The target is an Rrf2 family transcriptional regulator from Cytophagales.

Target sequence: MISKTCGYAIRAIVLLNEHPGEKLGVVQIAEQLGIPQHFLSKVLKDLAKHQLISSVKGPHGGYFSNQTTPNASLIDIIHVIDGLGVLNKCFLGKDRCSQTNPCPLHNEFEKSRQYLFEVFRNRTISQLNLSDAHNLI

Starting nanobody, numbered sequentially along the chain: QLQLVESGGGLVQAGGSMRLSCAASGTILYYPNGWHRQAPGKQRELVAKILNHIIEYDDSVKGRFTISRDNTKNTVYLQMNSLKVEDTAVYYCAADDVLREGVTYWGQGTQVTVSS

A model of the two together, with the target as the first chain:
Amino acid sequence: MISKTCGYAIRAIVLLNEHPGEKLGVVQIAEQLGIPQHFLSKVLKDLAKHQLISSVKGPHGGYFSNQTTPNASLIDIIHVIDGLGVLNKCFLGKDRCSQTNPCPLHNEFEKSRQYLFEVFRNRTISQLNLSDAHNLI
Amino acid sequence: QLQLVESGGGLVQAGGSMRLSCAASGTILYYPNGWHRQAPGKQRELVAKILNHIIEYDDSVKGRFTISRDNTKNTVYLQMNSLKVEDTAVYYCAADDVLREGVTYWGQGTQVTVSS
């Protein structure tokens, strides 16, 4: 359902939230998480663009948690990285599964998709630690 | 099924401020909420959108408009500052149903007129 890139984003923001006041660079984050650096560069930029984390340029710069970071939820990160349309993807893998052209299962899973949205909205970054985020993704 | 009712529009001089409200008939927790506007002879365009902590603005209103919401009152707000004549439009509240792709609930709109 959610992408591998979104999983990397969740692990990165959890790491930053566990080190308040620290600025970490892309290379440092990639090394600590064991994640490919090329995925992280765009992920961190997108998270900062939407103010879920902060960044500062320069030789002492990097990415860091801000006042929003602990209260951000999984739905915020999914929204930024994958877009909300991922919650409506066809379970049968069809490209054109929608309200007007549903597959046989689309409408039957409507309440399940609503429940997943509620789960993702209610789980905040502060409620996770790096071990839990790694196991979830 | 979600009903949206806008209020707060009217006439204001350029440079002035106005706050729009959108009351929803039920919880807005599960919906990206937005404000759109339609100027005379133009297409309806997105002004601002909010879901949880993700907020987006059209470039023409950045720094002047602020969208917010109060989940306990099921109400979405648009604070409009430094208003310009080109902000004159009917403003519509919207709620996108993330779980029913292509479904958007709309209010009936409120007129905002900015005079020079």

Nothing here rests on binding measurements; every structure and outcome is a computed prediction.

The first variant combines Leu51Val and Asn52Asp in the binder's CDR2 with Leu99Thr in CDR3, and predicted binding is greatly reduced. In the starting design, Leu51 rests against target His79 and Leu84, Asn52 hydrogen-bonds to target Ser73 and Asp76, and Leu99 lies along target Arg113 and Gln114. The variant has no reliable modelled structure, but placing a negative charge beside Asp76 while shortening two leucines could account for the loss.

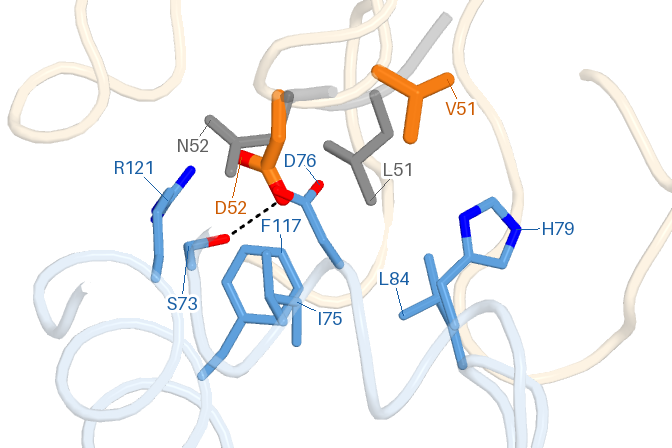
Asn52Asp and Leu51Val near target Ser73, Asp76, His79 and Leu84, with old side chains gray, new ones orange and target residues blue. Here and below, any dashes link polar atoms that lie close in one sampled model; the discussion ignores those that don't recur across predictions.

Tyr30Ala, Asn52Phe and Glu101Ser, also made on the starting design, give a large predicted loss. Tyr30 in CDR1 originally touches target Phe117 and hydrogen-bonds to Glu118, while binder Glu101 only grazes target Asn88. The new binding geometry is uncertain. Alanine removes the tyrosine ring and hydroxyl, and phenylalanine cannot supply the side-chain hydrogen bonds of Asn52.

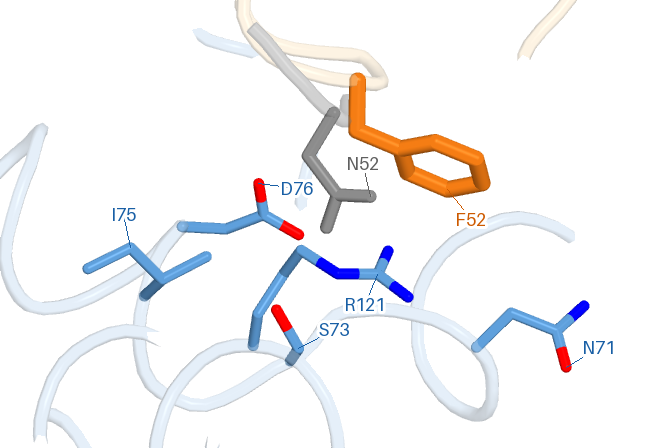
Asn52Phe overlaid on the earlier design's pose, beside target Ser73, Ile75 and Asp76.

With Tyr30Val and Pro32Ile in CDR1, the modelled interaction gets stronger. Val30 keeps contact with target Phe117 but gives up Glu118. Ile32 sits against target Leu84, which proline hardly reaches, and binder Leu99 gains target Leu87 and Phe117. Fuller hydrophobic packing may outweigh the missing hydrogen bond. Both swaps carry forward in the best design so far.

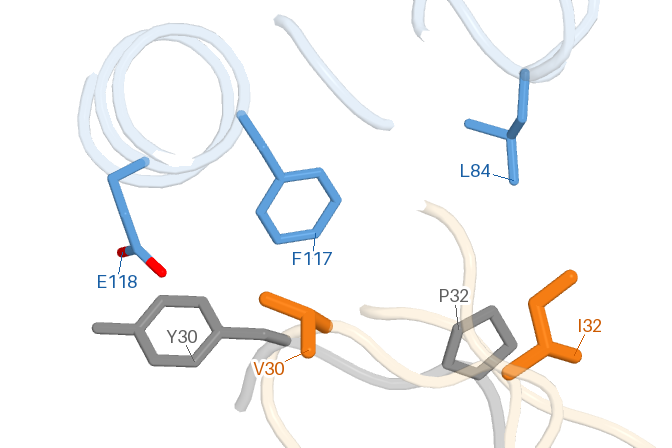
Tyr30Val and Pro32Ile with target Leu84, Phe117 and Glu118.

The combination of His53Lys, Val98Met and Arg100Asn is predicted to diminish binding sharply. In CDR2, Lys53 keeps the backbone hydrogen bond to target Asp76 but loses histidine's side-chain bond to it, along with contact with target Thr68. In CDR3, Met98 retains valine's partners, Asn100 adds a hydrogen bond to target His106, and Leu99 leaves target Phe117. The lost histidine contacts are a plausible cause: a positive charge near an aspartate need not replace a well-aligned hydrogen bond.

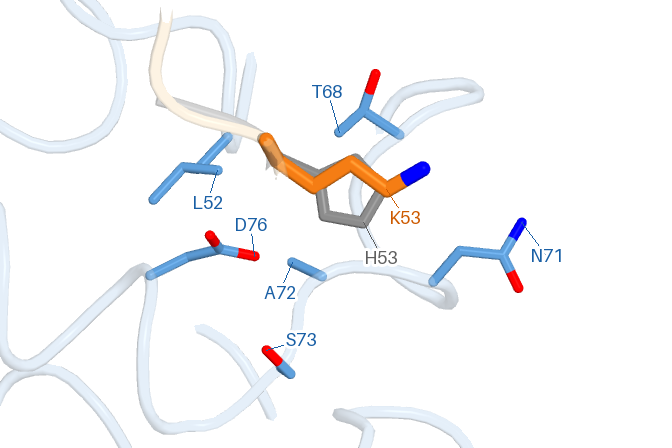
His53Lys among target Thr68, Asn71 and Asp76.

Val98Glu and Arg100Leu, both in CDR3, reduce predicted binding. Val98 nestles against target Leu84 and Phe117, whereas glutamate makes only glancing contacts, as might be expected of a charged group on a nonpolar patch. Position 100 trades target Gln99 for Gln114. Meanwhile binder Leu99 loses target Arg113 and Gln114, and binder Glu101 ends up near the like charge of target Glu110.

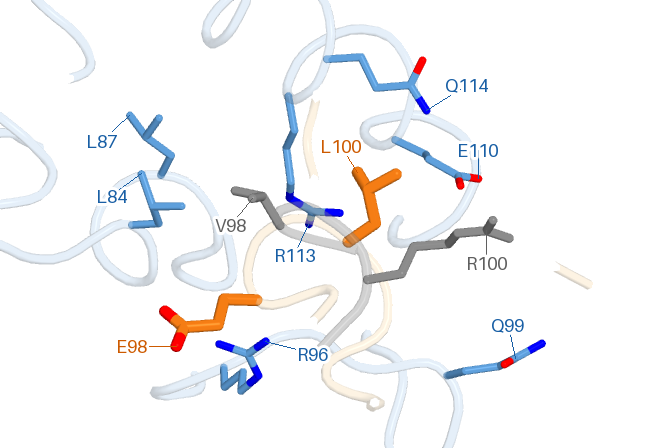
Val98Glu and Arg100Leu with target Leu84, Gln99, Glu110 and Gln114.

Pairing Leu29Tyr with Ile54Thr makes the modelled interaction much weaker. Beforehand, Leu29 leans on target Arg121, and Ile54 in CDR2 fits among target His50, Leu52, Asp76, His79 and Val80. A smaller, more polar threonine probably fills that site poorly, although the variant cannot be placed reliably enough to check.

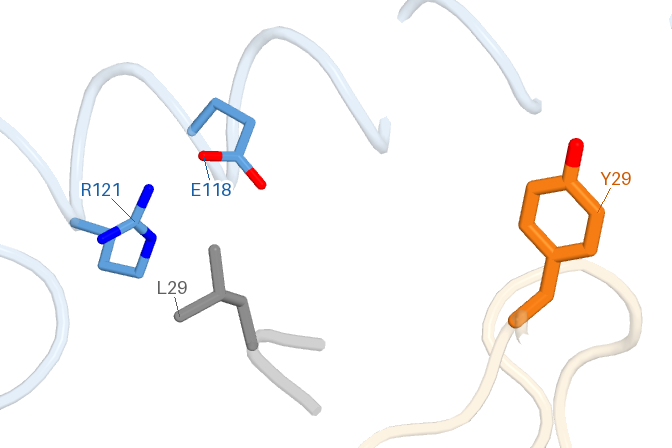
Leu29Tyr superimposed on the earlier design's pose, near target Glu118 and Arg121.

Leu29Asp and Val98Trp together are predicted to boost binding. In CDR1, Asp29 turns a packing contact with target Arg121 into a salt bridge. Trp98 keeps target Leu84 and Phe117 and adds Leu87, but lacks valine's backbone hydrogen bond to Asn88. Binder Leu51 now reaches target Phe117 and binder Arg100 meets target Glu110, while Leu99 withdraws from target Leu87 and Phe117. Either the charge pairing or the repacking could be responsible. This becomes the best design so far.

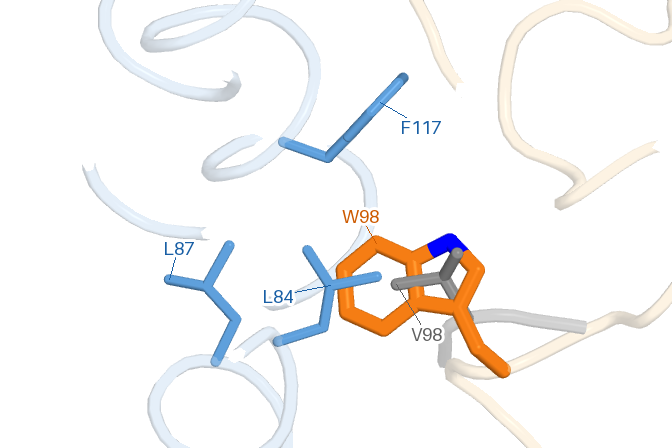
Val98Trp against target Leu84, Leu87 and Phe117.

Asp29Leu, Leu51Tyr and Val103Leu bring a large predicted loss, and no dependable complex emerges. Leucine at 29 cannot form the salt bridge to target Arg121, and tyrosine may be too bulky for the space Leu51 occupies between target His79, Leu84 and Phe117. The effect at CDR3 position 103, where valine touches target Gln99, is unclear.

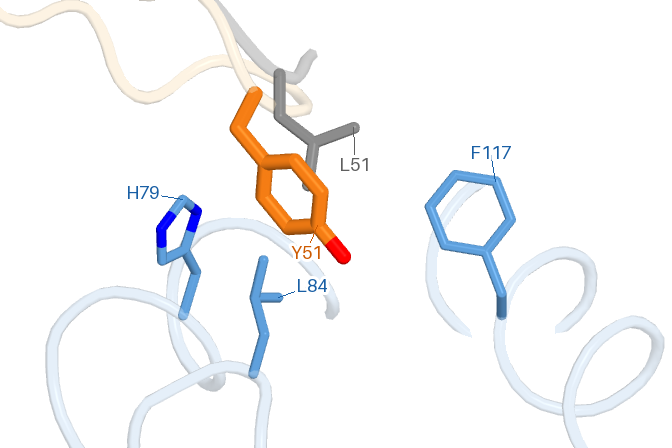
Leu51Tyr placed on the earlier design's pose, with target His79, Leu84 and Phe117.

After Val30Thr, His53Arg and Val103Thr, the modelled interaction gets weaker. Thr30 still touches target Phe117. Arg53 finds a hydrogen bond to the backbone of target Asn71 but, like lysine, loses Thr68 and the side-chain bond to Asp76. In CDR3, Thr103 and Arg100 both let go of target Gln99, and Glu101 leaves target Ser98, so the cost may be spread over both loops.

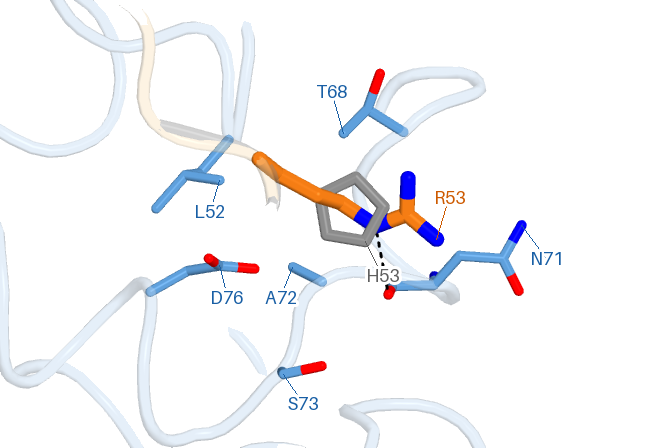
His53Arg beside target Thr68, Asn71 and Asp76.

For Val30Tyr with Leu51Val, predicted binding is greatly reduced. Tyr30 reaches target Gln114 and restores the hydrogen bond to Glu118, but the shorter Val51 falls away from target Phe117. Binder Asp29 also comes close to the negative Glu118, and binder His53, Arg100 and Glu101 lose packing. The shortened side chain at 51 may unsettle the wider fit, though the swaps are not tested separately.

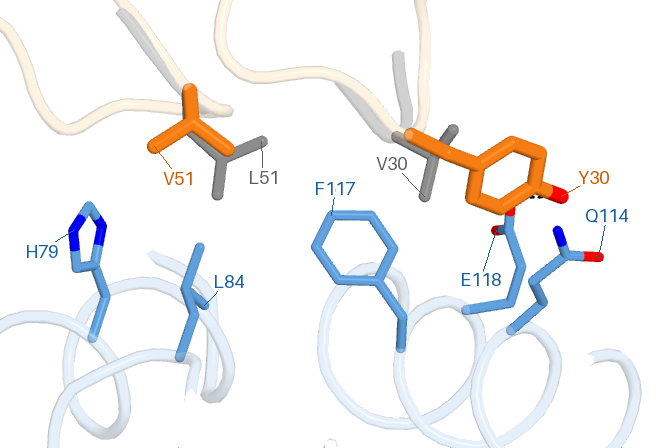
Leu51Val and Val30Tyr with target His79, Leu84, Gln114, Phe117 and Glu118.

A variant with Asp29Met and Asn52Lys is predicted to diminish binding severely. Its position on the target is unresolved, so the explanation rests on chemistry. Methionine has no charge to pair with target Arg121, and lysine is probably too long to reproduce the compact hydrogen bonding of Asn52 with target Ser73 and Asp76.

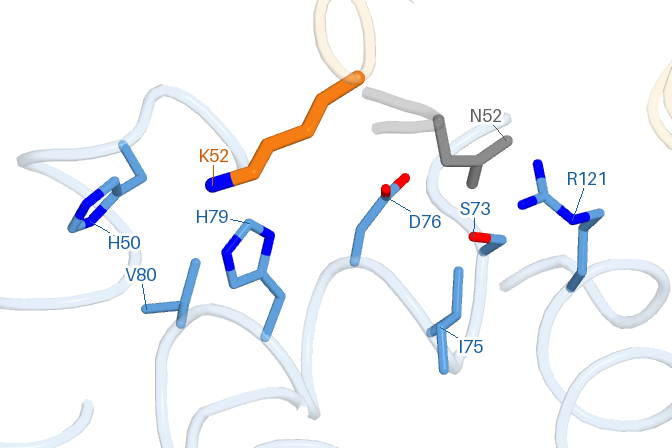
Asn52Lys near target Ser73, Ile75 and Asp76.

Trp98Leu and Glu101Asn leave the modelled interaction much weaker. Leu98 keeps target Leu84 and regains the backbone hydrogen bond to Asn88, but no longer covers Leu87 or Phe117. Asn101 merely brushes target Gln99, where glutamate rests on target Ser98. The recovered hydrogen bond apparently does not make up for the lost packing.

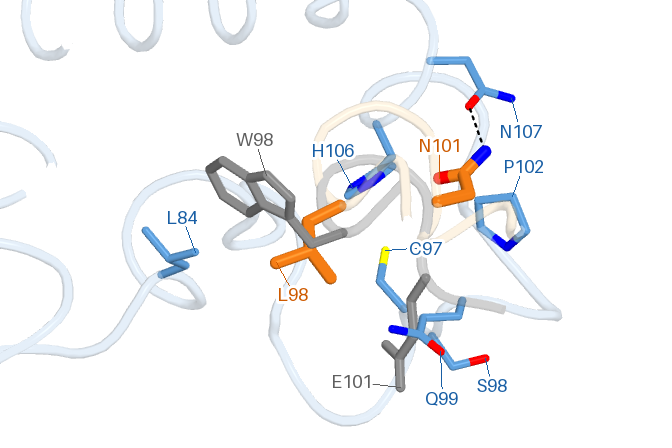
Glu101Asn and Trp98Leu with target Leu84, Ser98 and Gln99.

Combining Ile54Asn, Arg100Leu and Glu101Val produces a large predicted loss, with no trustworthy bound arrangement. Asparagine puts a polar amide where Ile54 meets target Leu52 and Val80, and leucine cannot keep the salt bridge between binder Arg100 and target Glu110. Both are plausible costs, and replacing Glu101 beside target Ser98 may add to them.

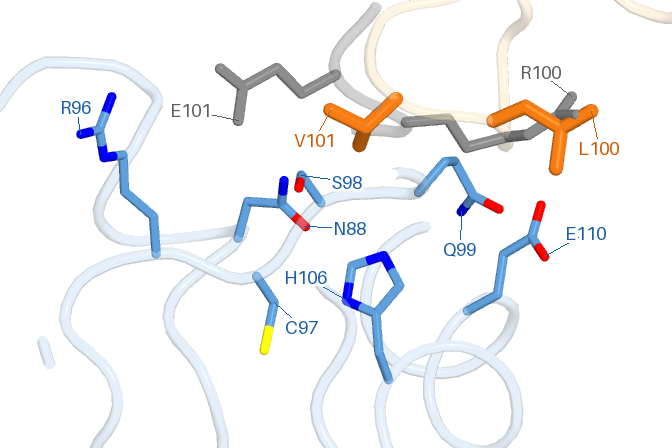
Glu101Val and Arg100Leu overlaid on the earlier design's pose, near target Ser98, Gln99 and Glu110.

Leu99Thr, Arg100Phe and Val103Thr, all in CDR3, reduce predicted binding. Phe100 spreads over target Cys97, Ser98, Gln99, Pro102 and His106 but forfeits the salt bridge to Glu110. Thr99 gains a backbone hydrogen bond to target Asn88 while losing Gln114, and Thr103 scarcely reaches target Gln99. Broader contact at one position does not ensure a better interface.

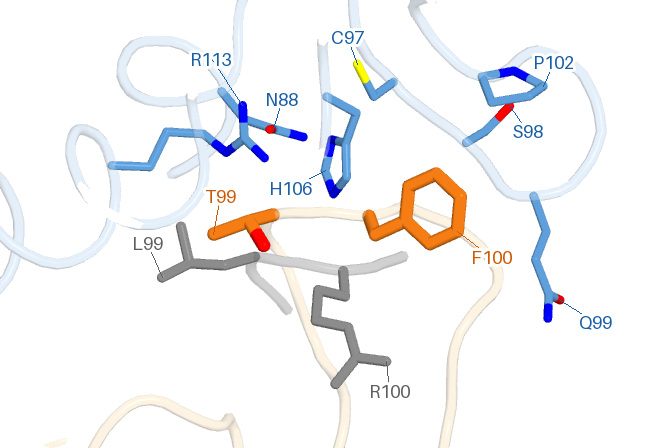
Arg100Phe and Leu99Thr with target Asn88, Gln99, Pro102, His106 and Arg113.

With Ile32Tyr and Trp98Leu, the modelled interaction gets far weaker. Tyr32 keeps target Leu84 and adds His79, while Leu98 holds target Phe117 and makes a backbone bond to Asn88 but loses Leu84 and Leu87. Both variants with Leu98 cover only part of this hydrophobic patch, which suggests a poor shape match, although the bulkier Tyr32 may also contribute.

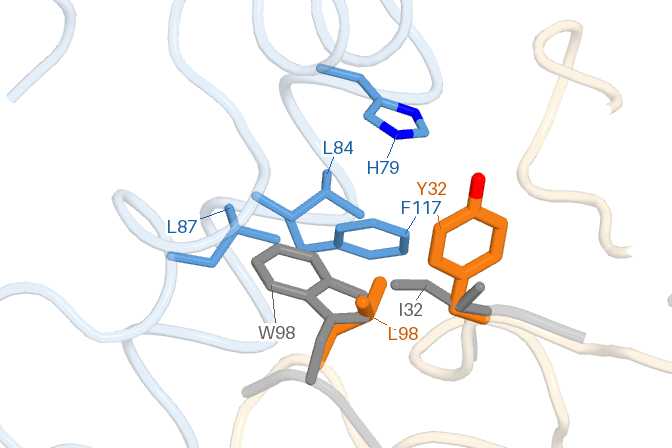
Trp98Leu and Ile32Tyr among target His79, Leu84, Leu87 and Phe117.

Val30Tyr, Asn33Thr and Trp98Val yield a predicted gain. Tyr30 extends from target Phe117 to Gln114 and Glu118, hydrogen-bonding to the latter, this time with binder Leu51 retained. Val98 gives up target Leu87 but, unlike leucine, spans both Leu84 and Phe117. Binder Leu51 loses target Leu84, and binder Glu101 leaves target Ser98. Position 33 in CDR1 has no persistent target contact before or after, so any effect there is presumably indirect. All three swaps enter the best design so far.

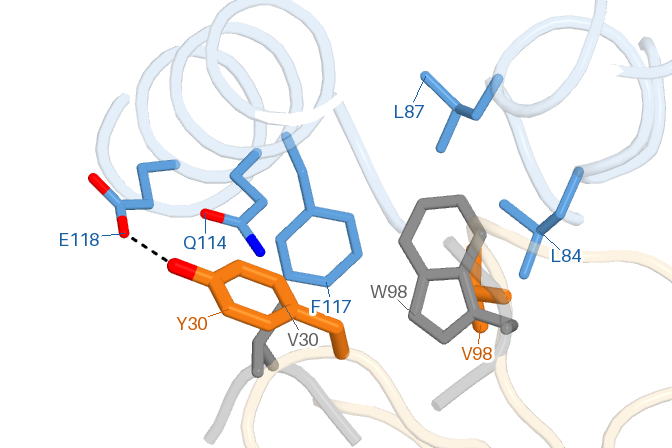
Trp98Val and Val30Tyr with target Leu84, Leu87, Gln114, Phe117 and Glu118.

Ile54Val, Asp96Glu and Glu101Asp leave predicted binding essentially unchanged. Val54 loses target Leu52 but keeps the rest of isoleucine's site, and binder position 96 has no stable target contact either way. Asp101 touches target Asn88 in place of glutamate's salt bridge to target Arg96. New contacts from binder Ile32 to target His79 and binder His53 to target Ala72 may offset these losses. The swaps are not carried forward.

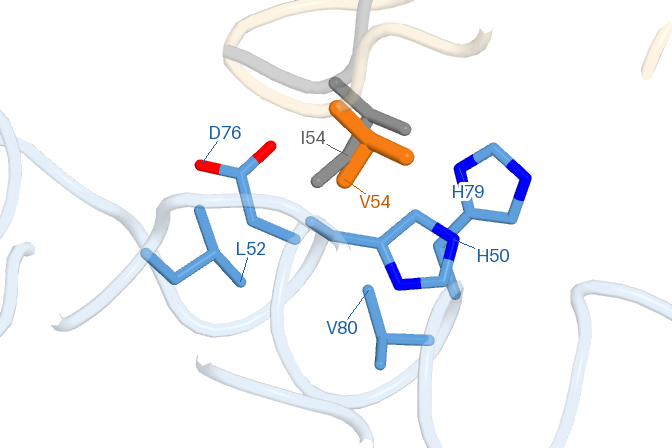
Ile54Val among target His50, Leu52, Asp76, His79 and Val80.

Asn52Val, Ile54Lys and Val98His are predicted to diminish binding greatly. No convincing complex is obtained, but each swap looks chemically mismatched. Valine's side chain cannot hydrogen-bond to target Ser73 or Asp76, lysine brings a charge to the site lined by target Leu52 and Val80, and histidine presents a polar ring to target Leu84 and Phe117.

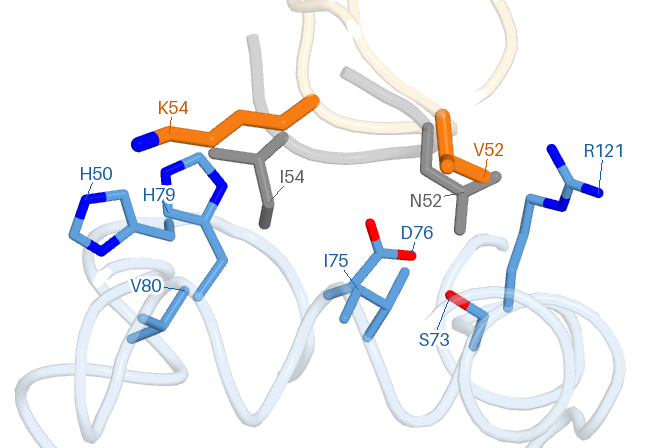
Ile54Lys and Asn52Val with target His50, Ser73, Asp76, His79 and Val80.

The best design overall is the variant made by Val30Tyr, Asn33Thr and Trp98Val. Since positions 30 and 98 return to their starting residues, it differs from the start only by Leu29Asp, Pro32Ile and Asn33Thr. Its predicted binding is greatly improved over the start, and its interface is modelled with confidence.

Final sequence: QLQLVESGGGLVQAGGSMRLSCAASGTIDYYITGWHRQAPGKQRELVAKILNHIIEYDDSVKGRFTISRDNTKNTVYLQMNSLKVEDTAVYYCAADDVLREGVTYWGQGTQVTVSS

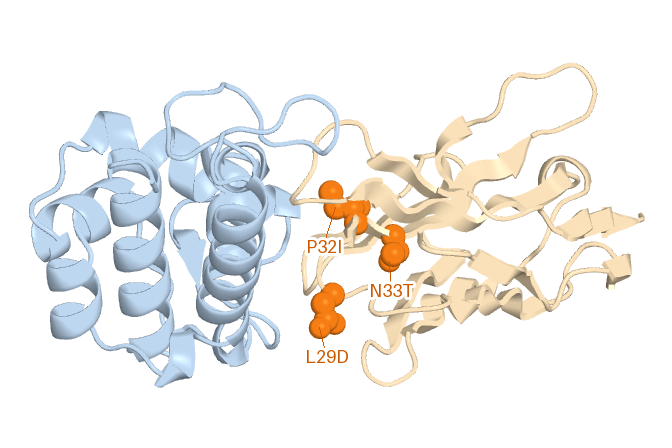
The whole final complex, with the target pale blue, the binder pale orange and the side chains that differ from the start as orange spheres.

Against this target, the predictions favor a CDR2 that combines precise hydrogen bonds with aliphatic packing. Binder Asn52 bonds to target Ser73 and Asp76, and binder His53 engages that same aspartate. On either side, Leu51 meets target His79 and Phe117, and Ile54 fills the site around target Val80, where valine also appears tolerable.

The hydrophobic patch of target Leu84, Leu87 and Phe117 is well served in the models by binder Ile32, Val98 and Leu99, with tryptophan also workable at 98. Binder Tyr30 adds a ring against target Phe117 and a hydrogen bond to Glu118. Around these, the favored design pairs opposite charges: binder Asp29, Arg100 and Glu101 with target Arg121, Glu110 and Arg96, respectively.

The predictions argue against replacing binder Asn52 or His53, shortening or enlarging Leu51, putting polar or charged side chains at 54 or 98, using leucine at 98, and removing the charges at 29 and 100. Because every variant carries several swaps, these preferences are inferences from combinations, and no single swap's effect is isolated.